# A helical minibinder against Veg protein

The target is the Veg protein from Bacillota.

Target sequence: MKRSEALTAIRNEVEEIIGKKVQLKADKGRKRIVTREGYIESTFPNLFTVRVTNDFDENLTVSYTYSDVLTSTVQIKVVS

Starting binder sequence: MSRFEREKEEFGLEIGDDIKFLYRLYQRTGSQKVMRAHNTLLDILKVVLGDITPEELEEYKRQVEEVMRRALQ

This is the structural model for those sequences.
Amino acid sequence: MKRSEALTAIRNEVEEIIGKKVQLKADKGRKRIVTREGYIESTFPNLFTVRVTNDFDENLTVSYTYSDVLTSTVQIKVVS
Amino acid sequence: MSRFEREKEEFGLEIGDDIKFLYRLYQRTGSQKVMRAHNTLLDILKVVLGDITPEELEEYKRQVEEVMRRALQ
């Protein structure tokens, strides 16, 4: 499957879970996996946002590219 | 698609690239100034991809330039 097709598929999957609670596992290097919880907030052509509930700022919004998902830099699991 | 709609989409992609850059800068620095800029650009992007006039688009272009300039000082 071509990279562009894989990115489009990831965008479609993220779009289907807008508003759902998710667990994010991000590789911060040195095999350290940081787990966060939040909600998929918005999607844009090359990125999406997550509102994270386990940081100091309750309105913290983080952004990831669809490439970040493709490379497993961030892994998303829908929870509820 | 009209020329104006193409211009809006192109600008939206530019804002998206700036947002990605700011988030990565925030990850390196922990700077709250940078995170505030990132969030401001997200708000602008949401509006730009909606129903705006050509005059509003030019104003948002100026605003994005100013946000980026201040974030990088």

All structures and outcomes described here are computed predictions, and none has been tested by experiment.

## The binder helices facing target S63 and the N46 loop

If you make H38N and L45Y in the starting binder, predicted binding goes down. Both sit on the binder's second helix, where H38 hydrogen bonds to target S63 and L45 rests against target F44. Asparagine may be too short to keep the hydrogen bond, and tyrosine may crowd the phenylalanine, but the variant has no reliable pose to distinguish these ideas. The starting design remains the parent sequence.

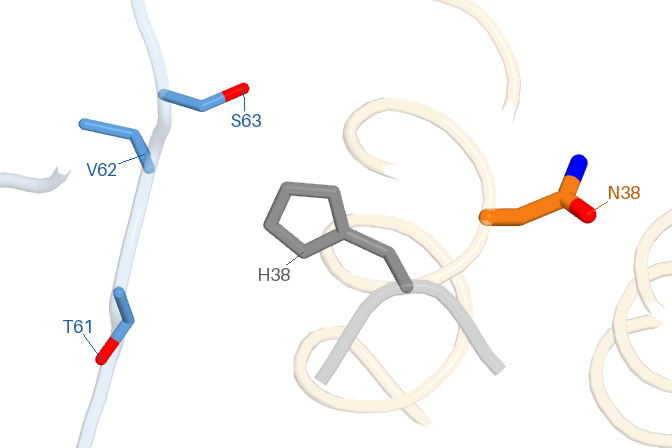
H38N is shown near target T61, V62 and S63, with the old side chain gray, the new one orange and target residues blue. Each close-up shows one of several predicted models, with close polar atoms joined by dashes; a bond that most other predictions lack is treated as absent in the text.

The predicted affinity conferred by D17T and I19N trails that of the parent sequence. On the binder's first helix, D17 hydrogen bonds to target N46, while I19 grazes target L47 and S63. The variant cannot be placed with confidence. Threonine may not reach the aspartate's partner, and asparagine puts a polar amide beside a leucine, so either mutation could be responsible.

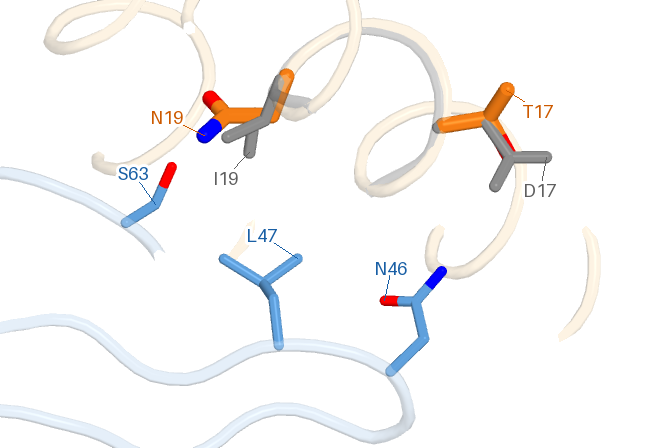
I19N and D17T are overlaid on the parent's pose beside target N46, L47 and S63.

If G16F were made, binding would be expected to suffer. Binder G16, on the first helix, lies just within reach of target N46 and L47. A glycine facing the target lets a helix approach closely, and a rigid aromatic ring may not fit the space available. That is an inference, since the variant's binding mode is uncertain.

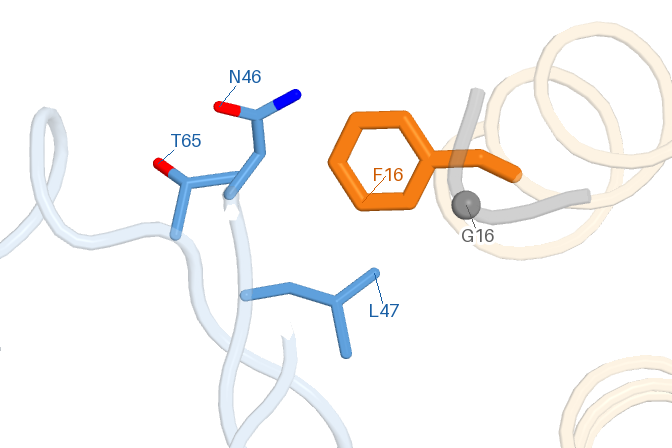
G16F is shown with target N46, L47 and T65.

Make I19L in this binder, and modelled binding drops. Binder I19 only brushes target L47 and S63, and the variant has no dependable pose, so the contacts do little to explain the cost of so conservative a mutation. Leucine keeps the size and hydrophobicity but moves the branch point, which suggests that shape matters here.

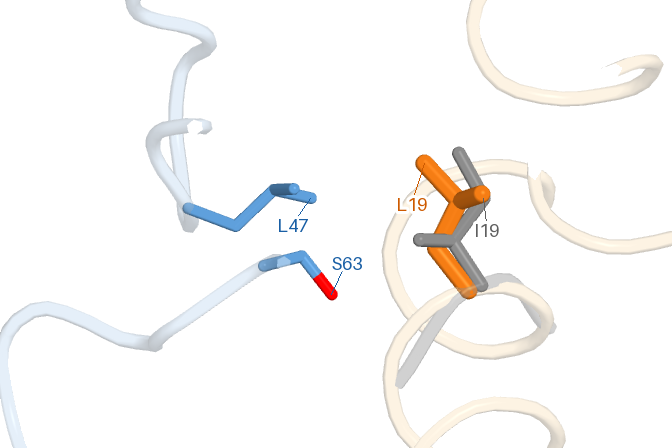
I19L is superposed on the parent's pose next to target L47 and S63.

## Around target F44 and P45

The computed affinity with L42Y falls short of the parent's. Binder L42, on the second helix, lies against target F44 and T49, where a compact aliphatic side chain can meet both the ring and the threonine methyl. Tyrosine is longer and ends in a hydroxyl that needs a partner or water. It probably fits this patch poorly, although no trustworthy complex emerges to show how.

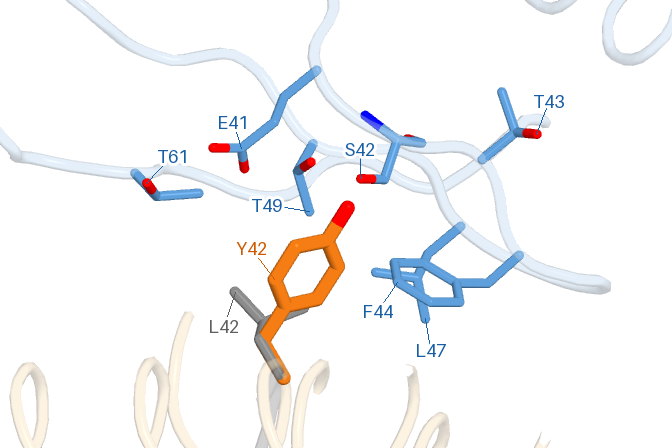
L42Y is laid onto the parent's pose among target residues including S42, F44, L47 and T49.

If G16A and L42D were made together, predicted binding would be compromised. Alanine adds a methyl where binder G16 skims target N46 and L47. Aspartate replaces the leucine covering target F44 and T49 with a short, charged group that is costly to bury. I suspect the aspartate more, but the mutations arrive together and the resulting pose is unresolved.

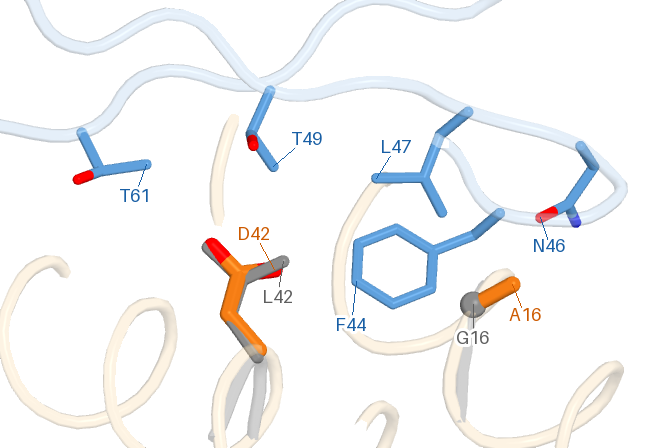
L42D and G16A are overlaid on the parent's pose with target F44, N46, L47, T49 and T61.

If you introduce L13F and K46E, binding is predicted to weaken. Binder L13, on the first helix, sits against target P45, and binder K46, on the second, lies against target F44. Lysine's long methylene chain is a useful packing surface, which glutamate shortens while reversing the charge. Phenylalanine may also be too bulky beside the proline. Without a reliable pose, both explanations stay open.

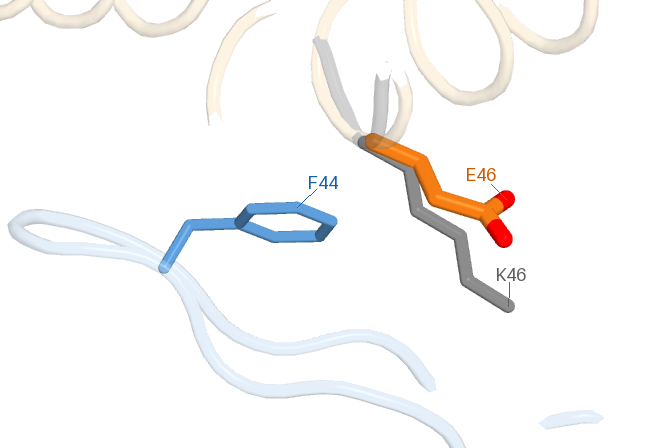
K46E is superposed on the parent's pose beside target F44.

## Along target T61 to T65

The affinity expected from Y23K and N39T is below that of the parent sequence. Binder Y23, on the first helix, covers target V62, while binder N39, on the second, makes glancing contact with target T61. Lysine gives up the aromatic face, and beta-branched threonine is a mediocre helix former. Either might matter, but the variant's own contacts cannot be read with confidence.

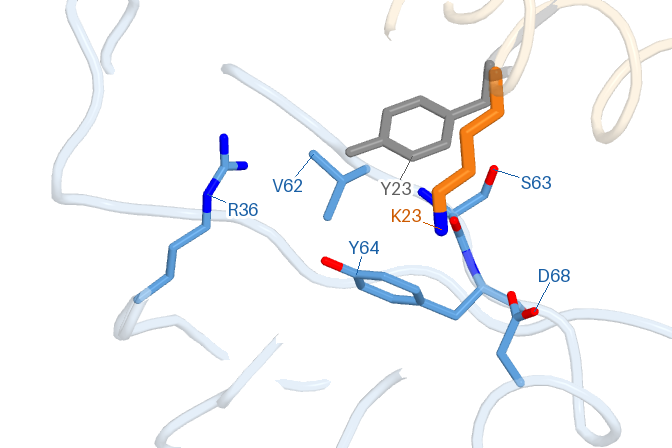
Y23K is laid onto the parent's pose near target R36, V62, S63, Y64 and D68.

Were I19F and K20T made, modelled binding would be impaired. Binder I19 lies at the edge of target L47 and S63, and its neighbor K20 leans on target T65. The pair adds bulk at one position and removes reach at the next, which could spoil the seating of the first helix. No convincing pose results, and the starting design is still the parent.

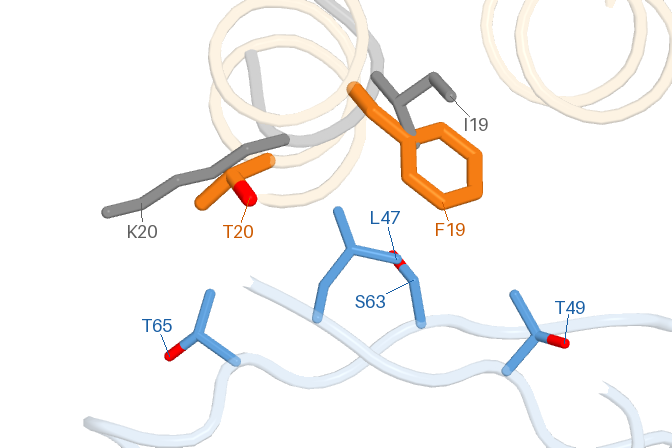
I19F and K20T are shown with target L47, T49, S63 and T65.

## Binder position 16 and the target loop

If you make G16E and L49I, predicted binding goes up sharply. Where glycine hardly reached target N46 and L47, binder E16 lies against target F44, P45 and L47 and hydrogen bonds to the backbone of target N46. Glutamate seems suited to this loop, with a flexible stem for packing and a carboxylate to accept a bond from a backbone amide.

On the second helix, binder I49 keeps the leucine's contact with target F44 but gives up target P45. Elsewhere, binder K46 gains a salt bridge to target E41, and binder L42 loses contact with target F44. The glutamate's contacts are suggestive, though this variant does not separate the mutations. Both are carried forward in the new parent sequence.

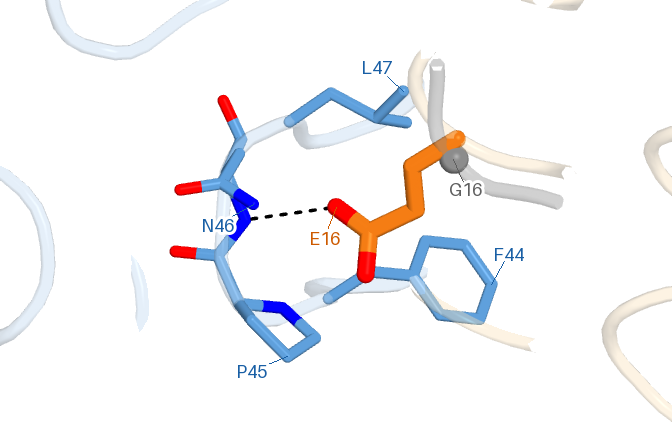
G16E is shown with target F44, P45, N46 and L47.

The predicted affinity conferred by E16S trails the new parent's by a wide margin. Serine is probably too short to reproduce the glutamate's packing across target F44, P45 and L47 or its bond to the target backbone, and the pose becomes uncertain. Because binder I49 is retained, this variant shows that position 16 itself matters in this background.

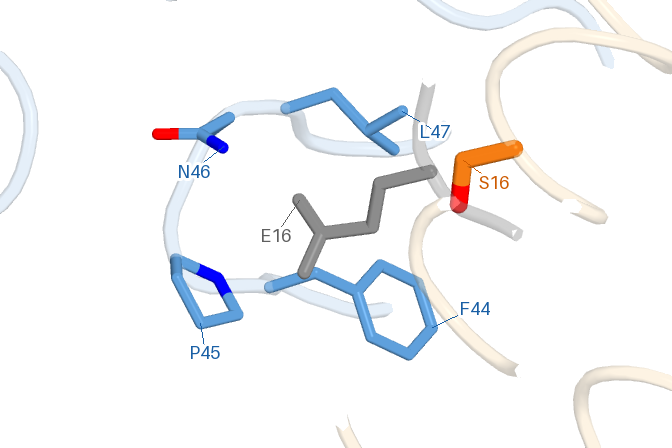
E16S is drawn beside target F44, P45, N46 and L47.

If E16W and Y23R were made, binding would be expected to suffer badly. Tryptophan replaces the carboxylate bonded to the backbone of target N46 with a large, rigid ring system, while arginine replaces the ring on target V62 with a flexible cation. There is no reliable pose. Crowding at the loop would agree with G16F, but the arginine may contribute too.

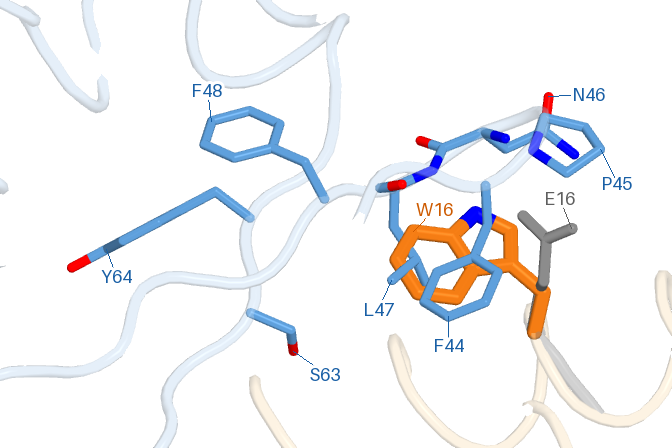
E16W is overlaid on the parent's pose among target residues including F44, P45, N46 and L47.

## The target strand from L60 to Y64

Make Y23K and N39L, and computed binding stays about where it is. Binder K23 trades the tyrosine's contact with target V62 for packing against target S63 and a hydrogen bond to its backbone. Binder L39 settles against target T61, which asparagine only grazed, while binder E16 loses contact with target F44. Gains and losses may cancel. Y23K fared worse earlier, but with a different partner mutation and parent. Neither mutation is kept.

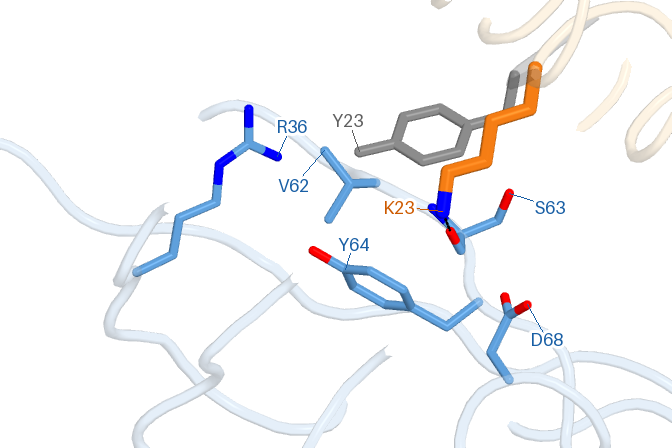
Y23K is shown with target R36, V62, S63, Y64 and D68.

The modelled affinity conferred by M35Y exceeds that of the parent sequence. In the parent, binder M35 on the second helix only skims target L60, T61 and V62. Tyrosine packs against target L60 and hydrogen bonds to the backbone of target T61, so it appears to suit a strand offering both greasy side chains and accessible backbone.

Binder Y23 also gains contact with target S63, binder H38 with target T61, and binder L42 with target F44. The salt bridge from binder K46 to target E41 disappears, suggesting that it is dispensable. M35Y joins the parent sequence.

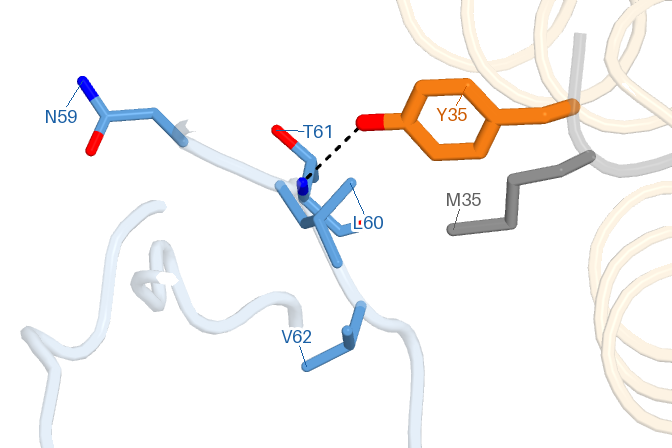
M35Y is shown alongside target N59, L60, T61 and V62.

## The first binder helix across loop and strand

If K20I and Y23L were made, predicted binding would be severely compromised. In the parent, binder K20 rests on target T65 and binder Y23 spans target V62 and S63. Both replacements are shorter and purely aliphatic, so the helix may lose reach toward the strand. The variant cannot be confidently placed, and the comparison does not single out either mutation.

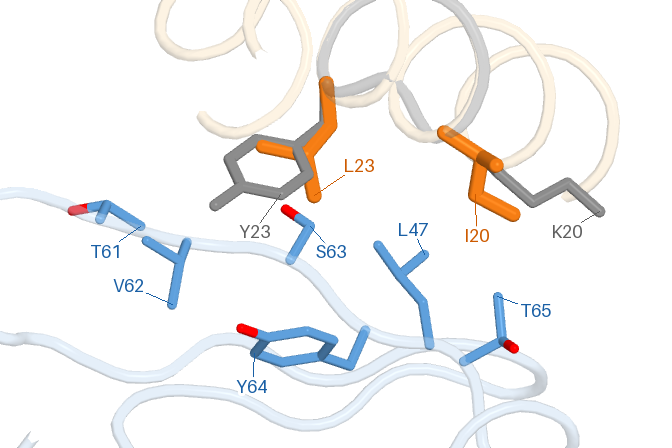
Y23L and K20I are superposed on the parent's pose with target L47 and T61 through T65.

If you make E16G and K20I, predicted binding goes up. Returning to glycine gives up the glutamate's packing and its hydrogen bonds, which in this parent reach the backbone of target N46 and L47, leaving only a light touch on those residues. Binder I20, however, contacts target L47, S63, Y64 and T65, where lysine met only the threonine.

Binder L13 now packs against target N46 and makes a backbone hydrogen bond with it, and binder D17 bonds to the same asparagine. My reading is that isoleucine anchors the helix while glycine lets it settle against the loop, offering an alternative to the glutamate's grip. Neither mutation is tested alone, and both enter the parent sequence.

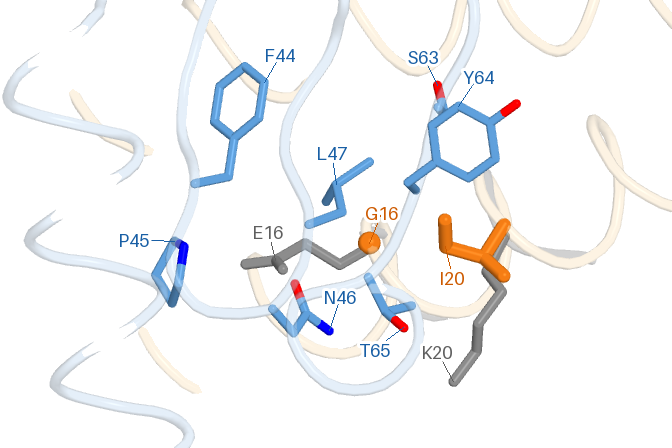
E16G and K20I are shown with target F44 through L47 and S63 through T65.

The affinity computed for I19A and Y23L lies far below the parent's. Binder I19 now packs properly against target L47, and binder Y23 still covers target V62 and S63. Both mutations remove side-chain surface from the first helix, plausibly leaving it underpacked, though the variant gives no dependable pose to confirm this.

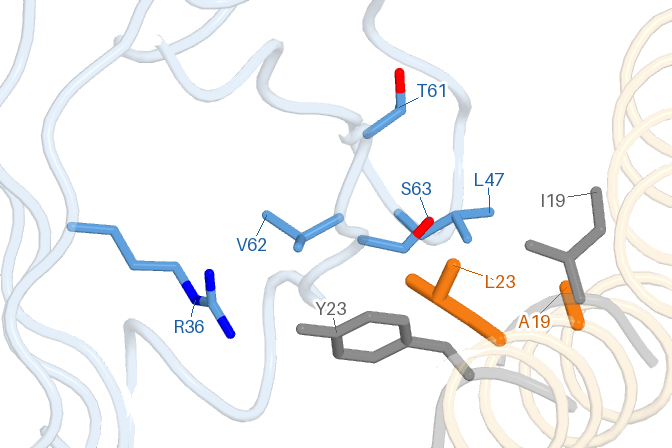
Y23L and I19A are drawn with target R36, L47, T61, V62 and S63.

Were Y23L and H38Q made, binding would be expected to weaken greatly. Binder L23 keeps contact with target S63 but loses target V62. Binder Q38 preserves the histidine's hydrogen bond to target S63 but loses its packing on target T61. Binder L13 also lets go of target N46, binder I20 exchanges target S63 for N46, and binder R24 gains a hydrogen bond to target T65. Losing the rings may shift the binder's seating. Every variant containing Y23L fares much worse, although each carries another mutation.

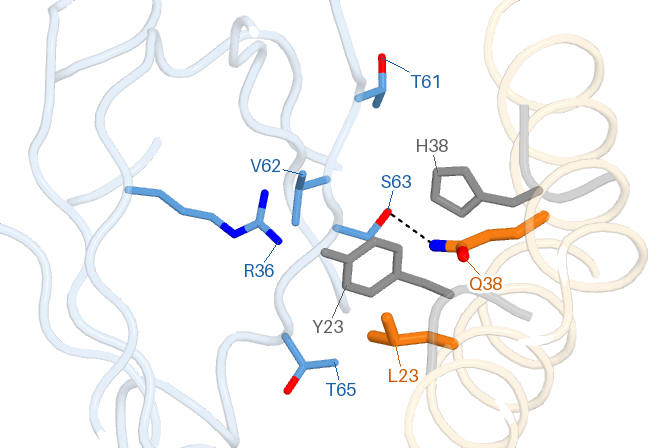
Y23L and H38Q are shown with target R36, T61, V62, S63 and T65.

## The whole interface

The best design carries K20I, M35Y and L49I, with position 16 back at its original glycine. It has a confidently modelled interface and is predicted to bind far better than the starting design.

Final binder sequence: MSRFEREKEEFGLEIGDDIIFLYRLYQRTGSQKVYRAHNTLLDILKVVIGDITPEELEEYKRQVEEVMRRALQ

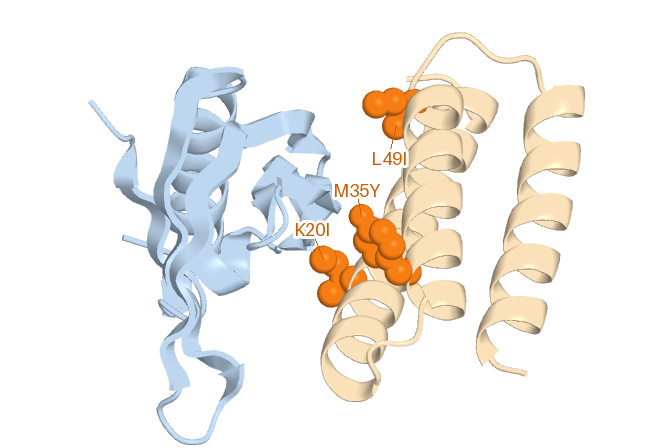
The final complex is shown with the target pale blue, the binder pale orange and side chains that differ from the start as orange spheres.

The predictions favor a binder that covers the target's strands with well-fitted hydrophobic and aromatic side chains while hydrogen bonding to the loop at target N46. On the binder's first helix, that means isoleucines at 19 and 20 against target L47, with L13 and D17 engaging the loop and R24 pairing with target D68. Binder position 16 appears to depend on its neighbors: glutamate does well alongside K20, and glycine with I20 does better. Phenylalanine and serine each lose as single mutations there.

Along the target strand from L60 to S63, the predictions favor rings that can also hydrogen bond. Tyrosine at binder position 35 has the cleanest support, while the case for binder Y23 and H38 rests on paired mutations, and lysine at 23 is tolerated in one setting. Around target F44, the favored surface is aliphatic, formed by binder L42, L45, I49 and the stem of K46.

In the binder, the predictions argue against leucine at 19 and tyrosine at 42. With less certainty, because the mutations come in pairs, they also disfavor leucine at 23, other replacements at 19, an amide at 38 and a negative charge facing target F44.